The target is a DUF4364 family protein from Candidatus Bathyarchaeota archaeon, possibly a single domain of it.

Target sequence: MKNLNTELAKVILHELNRQPLSRTELEKHTLQKAGTHATFESTFNHLVYGGYVEKNSPKYRAKYVMTDKGVAMLKALEESKH

Starting antibody Fv, with VH and VL each numbered sequentially: VH: EVQLQESGAELMKPGASVKISCKATGYTFTNYDMEWIKQRPGHSLEWIGEIDPKDGSTYYNEKVKGKVTFTADASSNTAYMQLSSLTSEDSAVYYCARSGAGFGYWGQGTTLTVSS VL: DIELTQSPATLSVTPGDSVSLSCRASQSISDDLHWYQQKSHESPRLLIKYASSLESGIPSRFSGSGSGTDFTLSINSVETEDFGVYFCQQVKSDPLTFGGGTKLDIK

In silico complex, binder last:
Amino acid sequence: MKNLNTELAKVILHELNRQPLSRTELEKHTLQKAGTHATFESTFNHLVYGGYVEKNSPKYRAKYVMTDKGVAMLKALEESKH
Amino acid sequence: EVQLQESGAELMKPGASVKISCKATGYTFTNYDMEWIKQRPGHSLEWIGEIDPKDGSTYYNEKVKGKVTFTADASSNTAYMQLSSLTSEDSAVYYCARSGAGFGYWGQGTTLTVSS
Amino acid sequence: DIELTQSPATLSVTPGDSVSLSCRASQSISDDLHWYQQKSHESPRLLIKYASSLESGIPSRFSGSGSGTDFTLSINSVETEDFGVYFCQQVKSDPLTFGGGTKLDIK
Repeated sequence: MKNLNTELAKVILHELNRQPLSRTELEKHTLQKAGTHATFESTFNHLVYGGYVEKNSPKYRAKYVMTDKGVAMLKALEESKH
Repeated sequence: EVQLQESGAELMKPGASVKISCKATGYTFTNYDMEWIKQRPGHSLEWIGEIDPKDGSTYYNEKVKGKVTFTADASSNTAYMQLSSLTSEDSAVYYCARSGAGFGYWGQGTTLTVSS
Repeated sequence: DIELTQSPATLSVTPGDSVSLSCRASQSISDDLHWYQQKSHESPRLLIKYASSLESGIPSRFSGSGSGTDFTLSINSVETEDFGVYFCQQVKSDPLTFGGGTKLDIK
């Protein structure tokens, strides 16, 4: 059982707010915050299984987008900083 | 709320062409591929293919190559499927569906009838 | 192409019964299988993603299980609104394919 890395989740969701990105592109764009592949994979899989992000196509190289649930989470995470 | 509105029923003669439209609202049109699915009466669902509305790239089921052409117009949030050289085998309900992990949103279906 | 074989073709039940619908793939598709419901004169409705993940808004009496080649959709205590045709779909490889469907009828 692992808690969500909320800072990394926020960065991932922020990147997807700008545009759809593949899993590989997301890892590259968040490398500094994640530090390791395992940390990225854990956080990203939580977002996918939780329904916060989803593929935009069934293709292997599909990009990911935020769901409405993901948009709401990002808004909540941004507000909680204060 | 995501909605896909397809064009109305079509009655066509063999050999003609038809263009079915699918207007999307409630989401960023260019963020998801659009899927097209055929269902003949009493038959299962048949995947026709997909279009990426961002760059217009398409992927067709080999079984329908040469029969079907997809286009998308991002300015009107509308995807199109054109069927050519119609035969009675093309009589079916045609659905558009927004892609994703699964196909969570479907148009209402367009009934195409091809008869002499 | 990956074939999906659904069985039985038709299943007649009384509301309140619990049922299981089978989908078998011609080769392993891991958990890349979805389930849809289609009622008469309606568009398909997504029920289950990735073999077992319930789609938002779908009643909890629906569940899915399986991986590889053998998959099951279960409905606990069928309701009158559940009658219709159920399709499985694989998304492992192109072309995407659907099963032939299982019709759930009132007895």

All structures and binding outcomes described here come from computation, not from measurement.

## Variant 1: VH Tyr32Trp and Tyr59Asp

Together, VH Tyr32Trp in CDR-H1 and VH Tyr59Asp in CDR-H2 are predicted to boost binding over the starting design. Like the tyrosine, VH Trp32 lies against target Glu54, Asn56 and Val65, though it gives up the hydrogen bond to Glu54. VH Tyr59 has no lasting contact, whereas the aspartate forms a salt bridge with target Lys59.

Nearby, VH Glu50 trades its salt bridge to that lysine for a hydrogen bond to target Ser57, and the VH Ala101 backbone gains a hydrogen bond to target Glu54. Either mutation could be responsible for the improvement. Both carry forward into the template, the best design so far, on which each new variant is built.

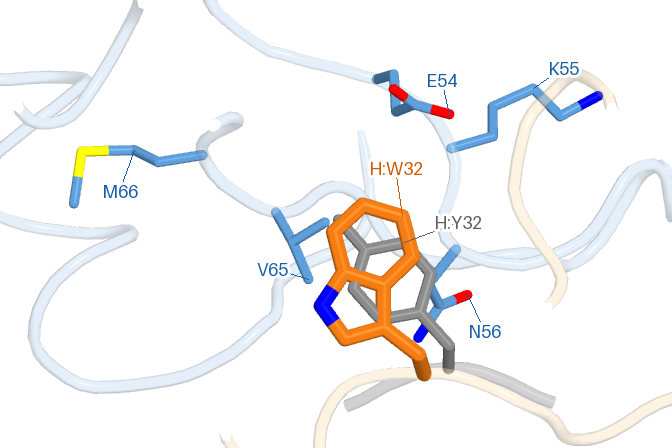
VH Tyr32Trp is shown with the old side chain in gray, the new one in orange, and target Glu54, Lys55, Asn56, Val65 and Met66 in blue. Dashes in these pictures mark polar contacts in a single prediction; the description keeps to bonds found in a majority of the models.

## Variant 2: VH Gly100Pro

Predicted affinity falls with VH Gly100Pro in CDR-H3. The glycine skims the target stretch from Glu54 to Pro58. The proline variant cannot be placed reliably, so its contacts are unknown, but this loop may need the small size or backbone freedom of glycine.

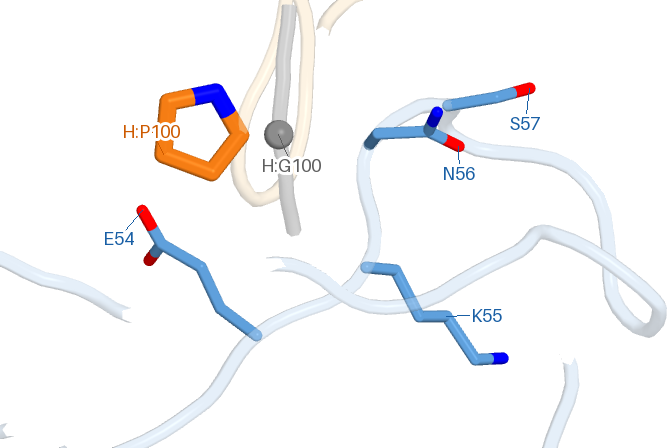
VH Gly100Pro is shown beside target Glu54, Lys55, Asn56 and Ser57.

## Variant 3: VL Pro95Glu

With VL Pro95Glu in CDR-L3, the modelled interaction gets stronger. Neither residue holds a steady contact with the target, but the neighbors change. VL Asp94 exchanges its salt bridge to target Lys59 for a backbone hydrogen bond, and VL Leu96 settles against target Pro58. Removing the rigid proline may let the loop fit better. The mutation joins the template.

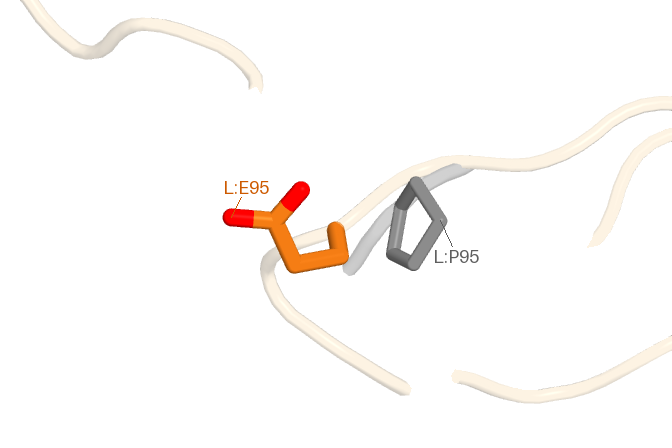
VL Pro95Glu is shown with no target residue close enough to draw.

## Variant 4: VL Asp94Tyr

VL Asp94Tyr in CDR-L3 scores about level with the template. Both residues rest against target Lys59, with the aspartate hydrogen bonding through its own backbone and the tyrosine bonding to the lysine's backbone. VH Glu50 regains its salt bridge to that lysine, while VH Trp47 loses contact with it and VH Ala101 loses its packing against target Glu54. These changes may cancel out, and the aspartate stays.

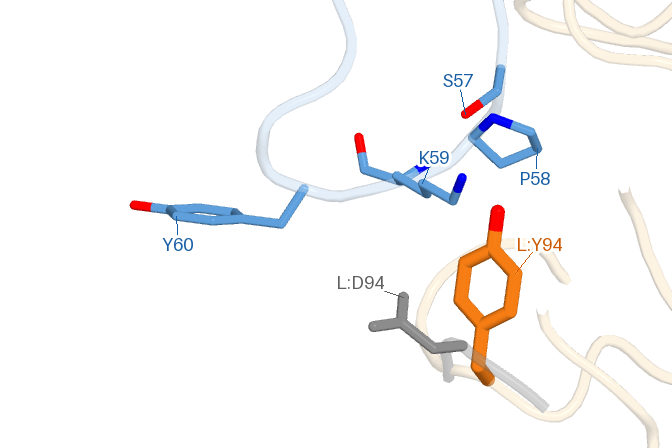
VL Asp94Tyr is shown near target Ser57, Pro58, Lys59 and Tyr60.

## Variant 5: VH Asp33His

The variant carrying VH Asp33His in CDR-H1 is predicted to bind far better. Both residues make a backbone-to-backbone hydrogen bond with target Asn56 and lean on target Ser57, so the contacts do not explain the gain. The ring may fill the space better, or it may help to remove a negative charge near VH Glu35 and Glu50. VH His33 becomes part of the template.

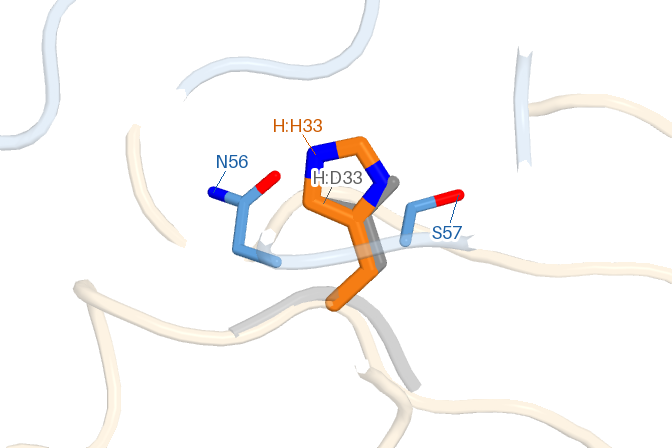
VH Asp33His is shown with target Asn56 and Ser57.

## Variant 6: VH Glu35Asp

Predicted affinity holds steady with VH Glu35Asp in CDR-H1. The glutamate only grazes target Ser57 and Pro58, and the shorter aspartate has no consistent contact. That light touch appears to contribute little, and the template is unchanged.

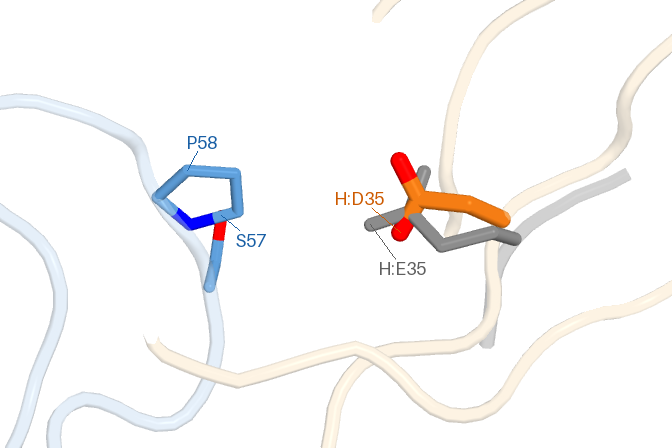
VH Glu35Asp is shown near target Ser57 and Pro58.

## Variant 7: VH Thr30Leu

VH Thr30Leu, also in CDR-H1, leaves the modelled interaction about as strong as before. The threonine brushes target Pro20, while the leucine finds no stable partner. A larger hydrophobic side chain generally helps only if it has a surface to cover. The template keeps threonine.

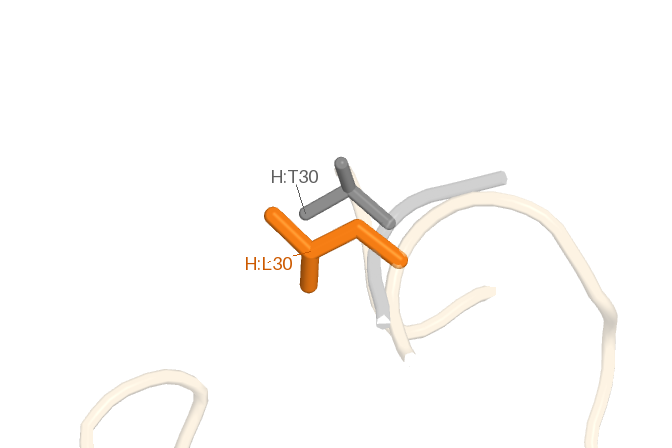
VH Thr30Leu is shown with no target residue within drawing range.

## Variant 8: VL Tyr50Phe

In CDR-L2, VL Tyr50Phe makes little difference to predicted binding. Removing the hydroxyl ends a glancing contact with target Lys55. Elsewhere, VH Asp59 gains packing against target Lys59, as does VH Ser99 against target Ser57. Extra contacts evidently need not bring a net benefit, and the mutation is not kept.

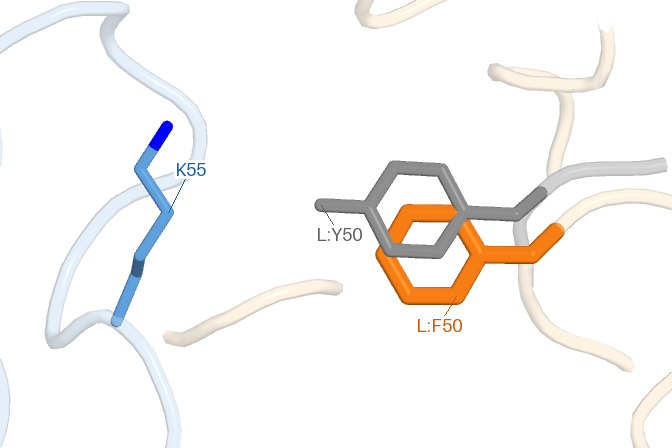
VL Tyr50Phe is shown beside target Lys55.

## Variant 9: VH Trp32Met and His33Ser

Combining VH Trp32Met and VH His33Ser in CDR-H1 is predicted to diminish binding sharply. The methionine still meets target Asn56 and Val65 but lacks the tryptophan's contact with Glu54. The serine keeps the backbone hydrogen bond with target Asn56 but no longer sits against Ser57. VH Ala101 also loses its hydrogen bond and packing with target Glu54.

The two rings may both cover the target and help position CDR-H3, though the loss cannot be assigned to either mutation alone. The template retains both rings.

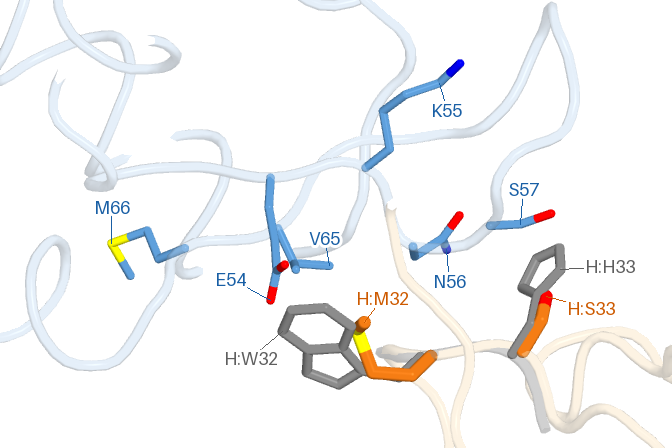
VH Trp32Met and His33Ser are shown with target Glu54 through Ser57, Val65 and Met66.

## Variant 10: VH Gly100Thr

VH Gly100Thr scores far below the template. Where the glycine lightly follows target Glu54 through Pro58, the threonine presses against Glu54. Its neighbor VH Ala101 loses both its backbone hydrogen bond and its packing with that glutamate. The added side chain seems to disturb the close fit of CDR-H3, and glycine stays.

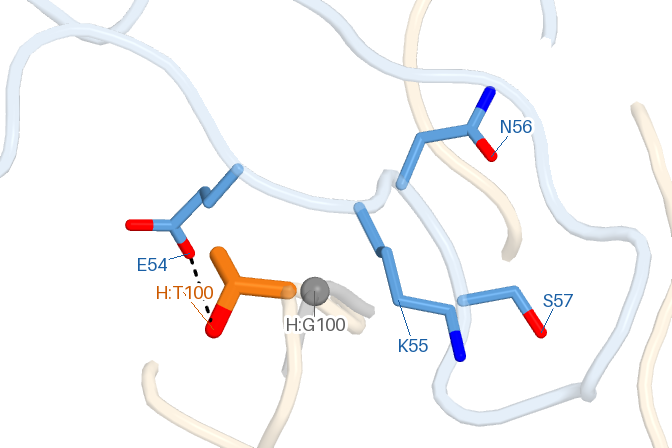
VH Gly100Thr is shown alongside target Glu54 through Ser57.

## Variant 11: VH Gly100Arg

With VH Gly100Arg, the modelled interaction gets much weaker. Unlike the glycine, the arginine lies firmly against target Glu54 and forms a salt bridge with it, yet VH Ala101 loses the same contacts as it does with threonine. Proline, threonine and arginine all fare worse despite their different chemistry, which suggests that fit or backbone shape matters more here than a complementary charge. The template keeps glycine.

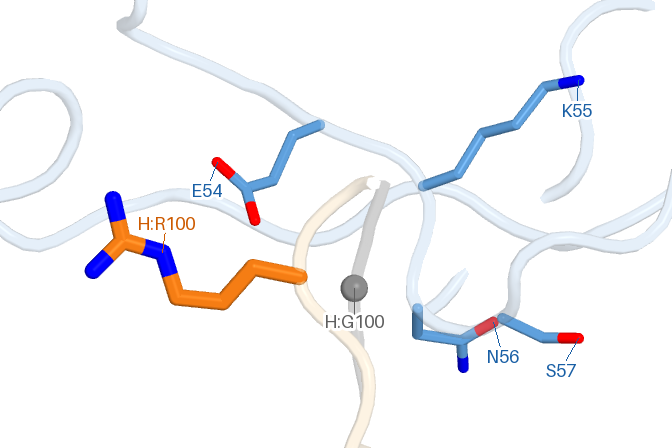
VH Gly100Arg is shown with target Glu54 through Ser57.

## Variant 12: VH Glu50Ser

The VH Glu50Ser variant, altered in CDR-H2, is predicted to bind about as well as the template. The glutamate hydrogen bonds to target Ser57 and lies along target Lys59. The serine does neither, and framework residue VH Trp47 also loses contact with the lysine. The contacts do not explain why these losses cost so little. The glutamate is retained.

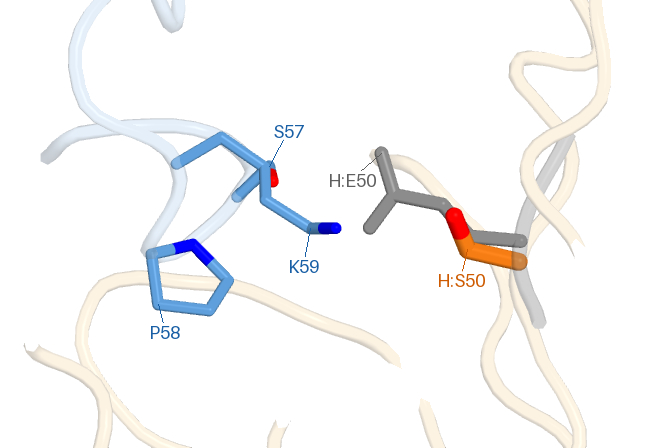
VH Glu50Ser is shown near target Ser57, Pro58 and Lys59.

## Variant 13: VH Thr30Ser

VH Thr30Ser leaves predicted affinity essentially unchanged. The smaller serine loses the faint contact with target Pro20, as leucine does. Tolerance of both suggests a peripheral position, and threonine remains.

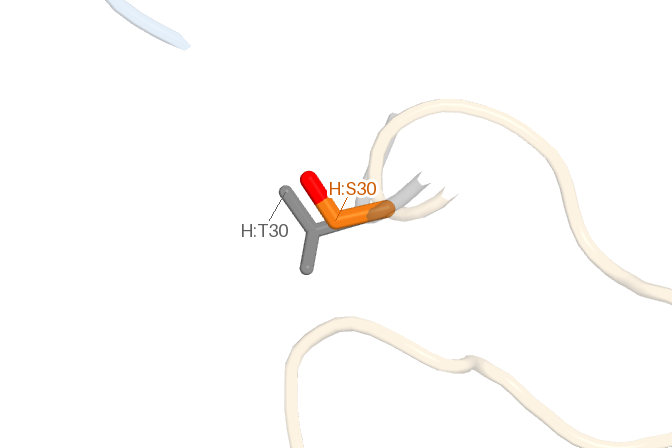
VH Thr30Ser is shown with no target residue near enough to appear.

## Variant 14: VH Trp32Tyr and Ala101Val

Pairing VH Trp32Tyr in CDR-H1 with VH Ala101Val in CDR-H3 is predicted to diminish binding. The restored tyrosine touches the same target residues as tryptophan and recovers its hydrogen bond to target Glu54. The alanine nestles against that glutamate and hydrogen bonds through its backbone to target Glu54 and Lys55, whereas valine merely grazes Lys55 and Pro58. VH Asn31 also loses its packing against target Pro20.

The branched valine may be too bulky for this close approach, but its effect is not isolated from that of the tyrosine. Neither mutation is kept.

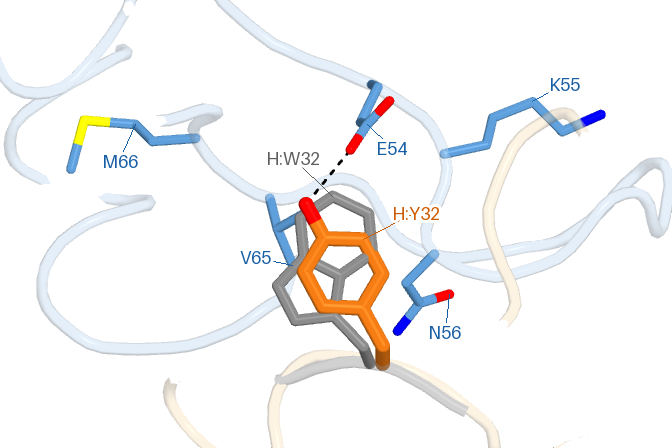
VH Trp32Tyr is shown with target Glu54, Lys55, Asn56, Val65 and Met66.

## Variant 15: VL Asp94Glu

VL Asp94Glu scores on a par with the template. Both acids make a backbone hydrogen bond to target Lys59, but the aspartate rests against the lysine while the longer glutamate forms a salt bridge. Since VH Asp59 already pairs with this lysine, another acidic partner may add little. The aspartate stays.

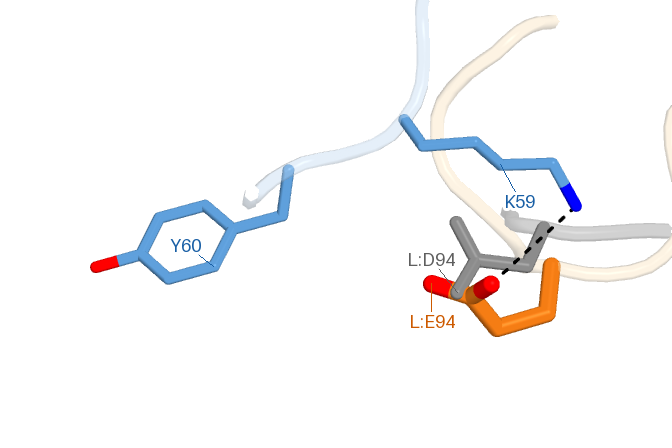
VL Asp94Glu is shown beside target Lys59 and Tyr60.

## Variant 16: VL Tyr50Trp

Predicted binding is much the same with VL Tyr50Trp. The larger ring makes no steady contact in place of the tyrosine's slight touch on target Lys55. The choice among these aromatic residues seems unimportant here, and tyrosine remains.

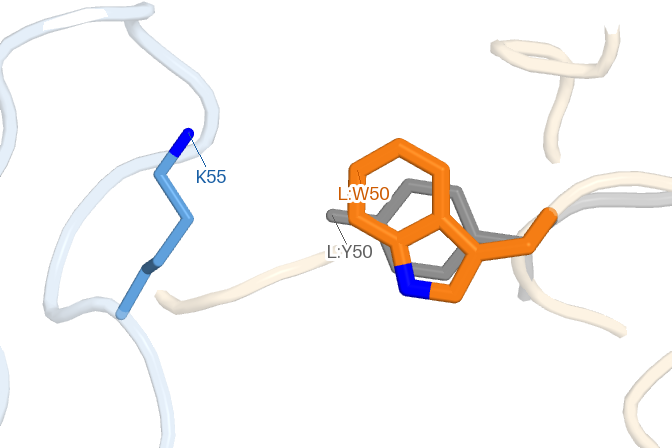
VL Tyr50Trp is shown near target Lys55.

## What the predictions favor

The best design overall is variant 5, which carries VH Tyr32Trp, VH Asp33His, VH Tyr59Asp and VL Pro95Glu. It is predicted to bind far better than the starting design, and its interface is modelled with confidence.

Final sequence: VH: EVQLQESGAELMKPGASVKISCKATGYTFTNWHMEWIKQRPGHSLEWIGEIDPKDGSTDYNEKVKGKVTFTADASSNTAYMQLSSLTSEDSAVYYCARSGAGFGYWGQGTTLTVSS VL: DIELTQSPATLSVTPGDSVSLSCRASQSISDDLHWYQQKSHESPRLLIKYASSLESGIPSRFSGSGSGTDFTLSINSVETEDFGVYFCQQVKSDELTFGGGTKLDIK

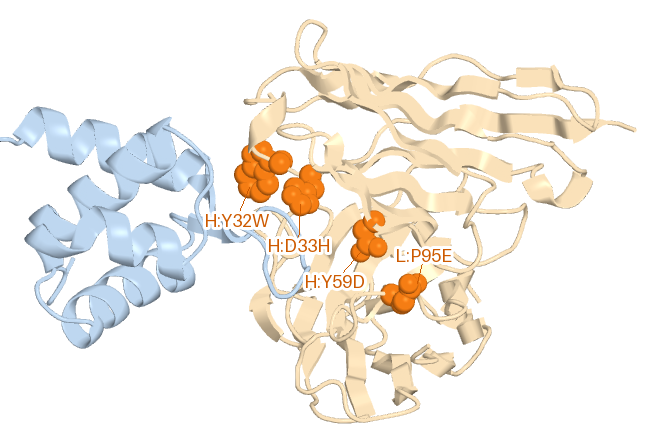
The whole final complex is shown with the target in pale blue, the binder in pale orange and the side chains that differ from the start as orange spheres.

The predictions favor a binder that closely follows the target's strand and loop from Glu54 to Lys59 while reaching Pro20 and Val65. In CDR-H1, they favor rings at VH 32 and 33, with tryptophan covering target Glu54, Asn56 and Val65 and histidine against Ser57. The histidine has the clearest individual support. The backbones of VH Asn31 and His33 hold target Asn56.

In CDR-H3, the preference is for small residues, with glycine at VH 100 and probably alanine at VH 101, whose backbone bonds to target Glu54 and Lys55. Target Pro58 meets the hydrophobic side chains of VH Phe103, VL Val91 and VL Leu96. Target Lys59 lies among VH Trp47, Glu50 and Asp59 and VL Asp94, although the acids at VH 50 and VL 94 are replaceable. Glutamate is favored over proline at VL 95, apparently through an indirect effect.

The predictions argue against replacing VH Gly100, even to gain a salt bridge, against removing both rings at VH 32 and 33, and against changes that break the VH Ala101 backbone bond to target Glu54. The substitutions tried at VH 30, VH 35 and VL 50 offer no predicted gain.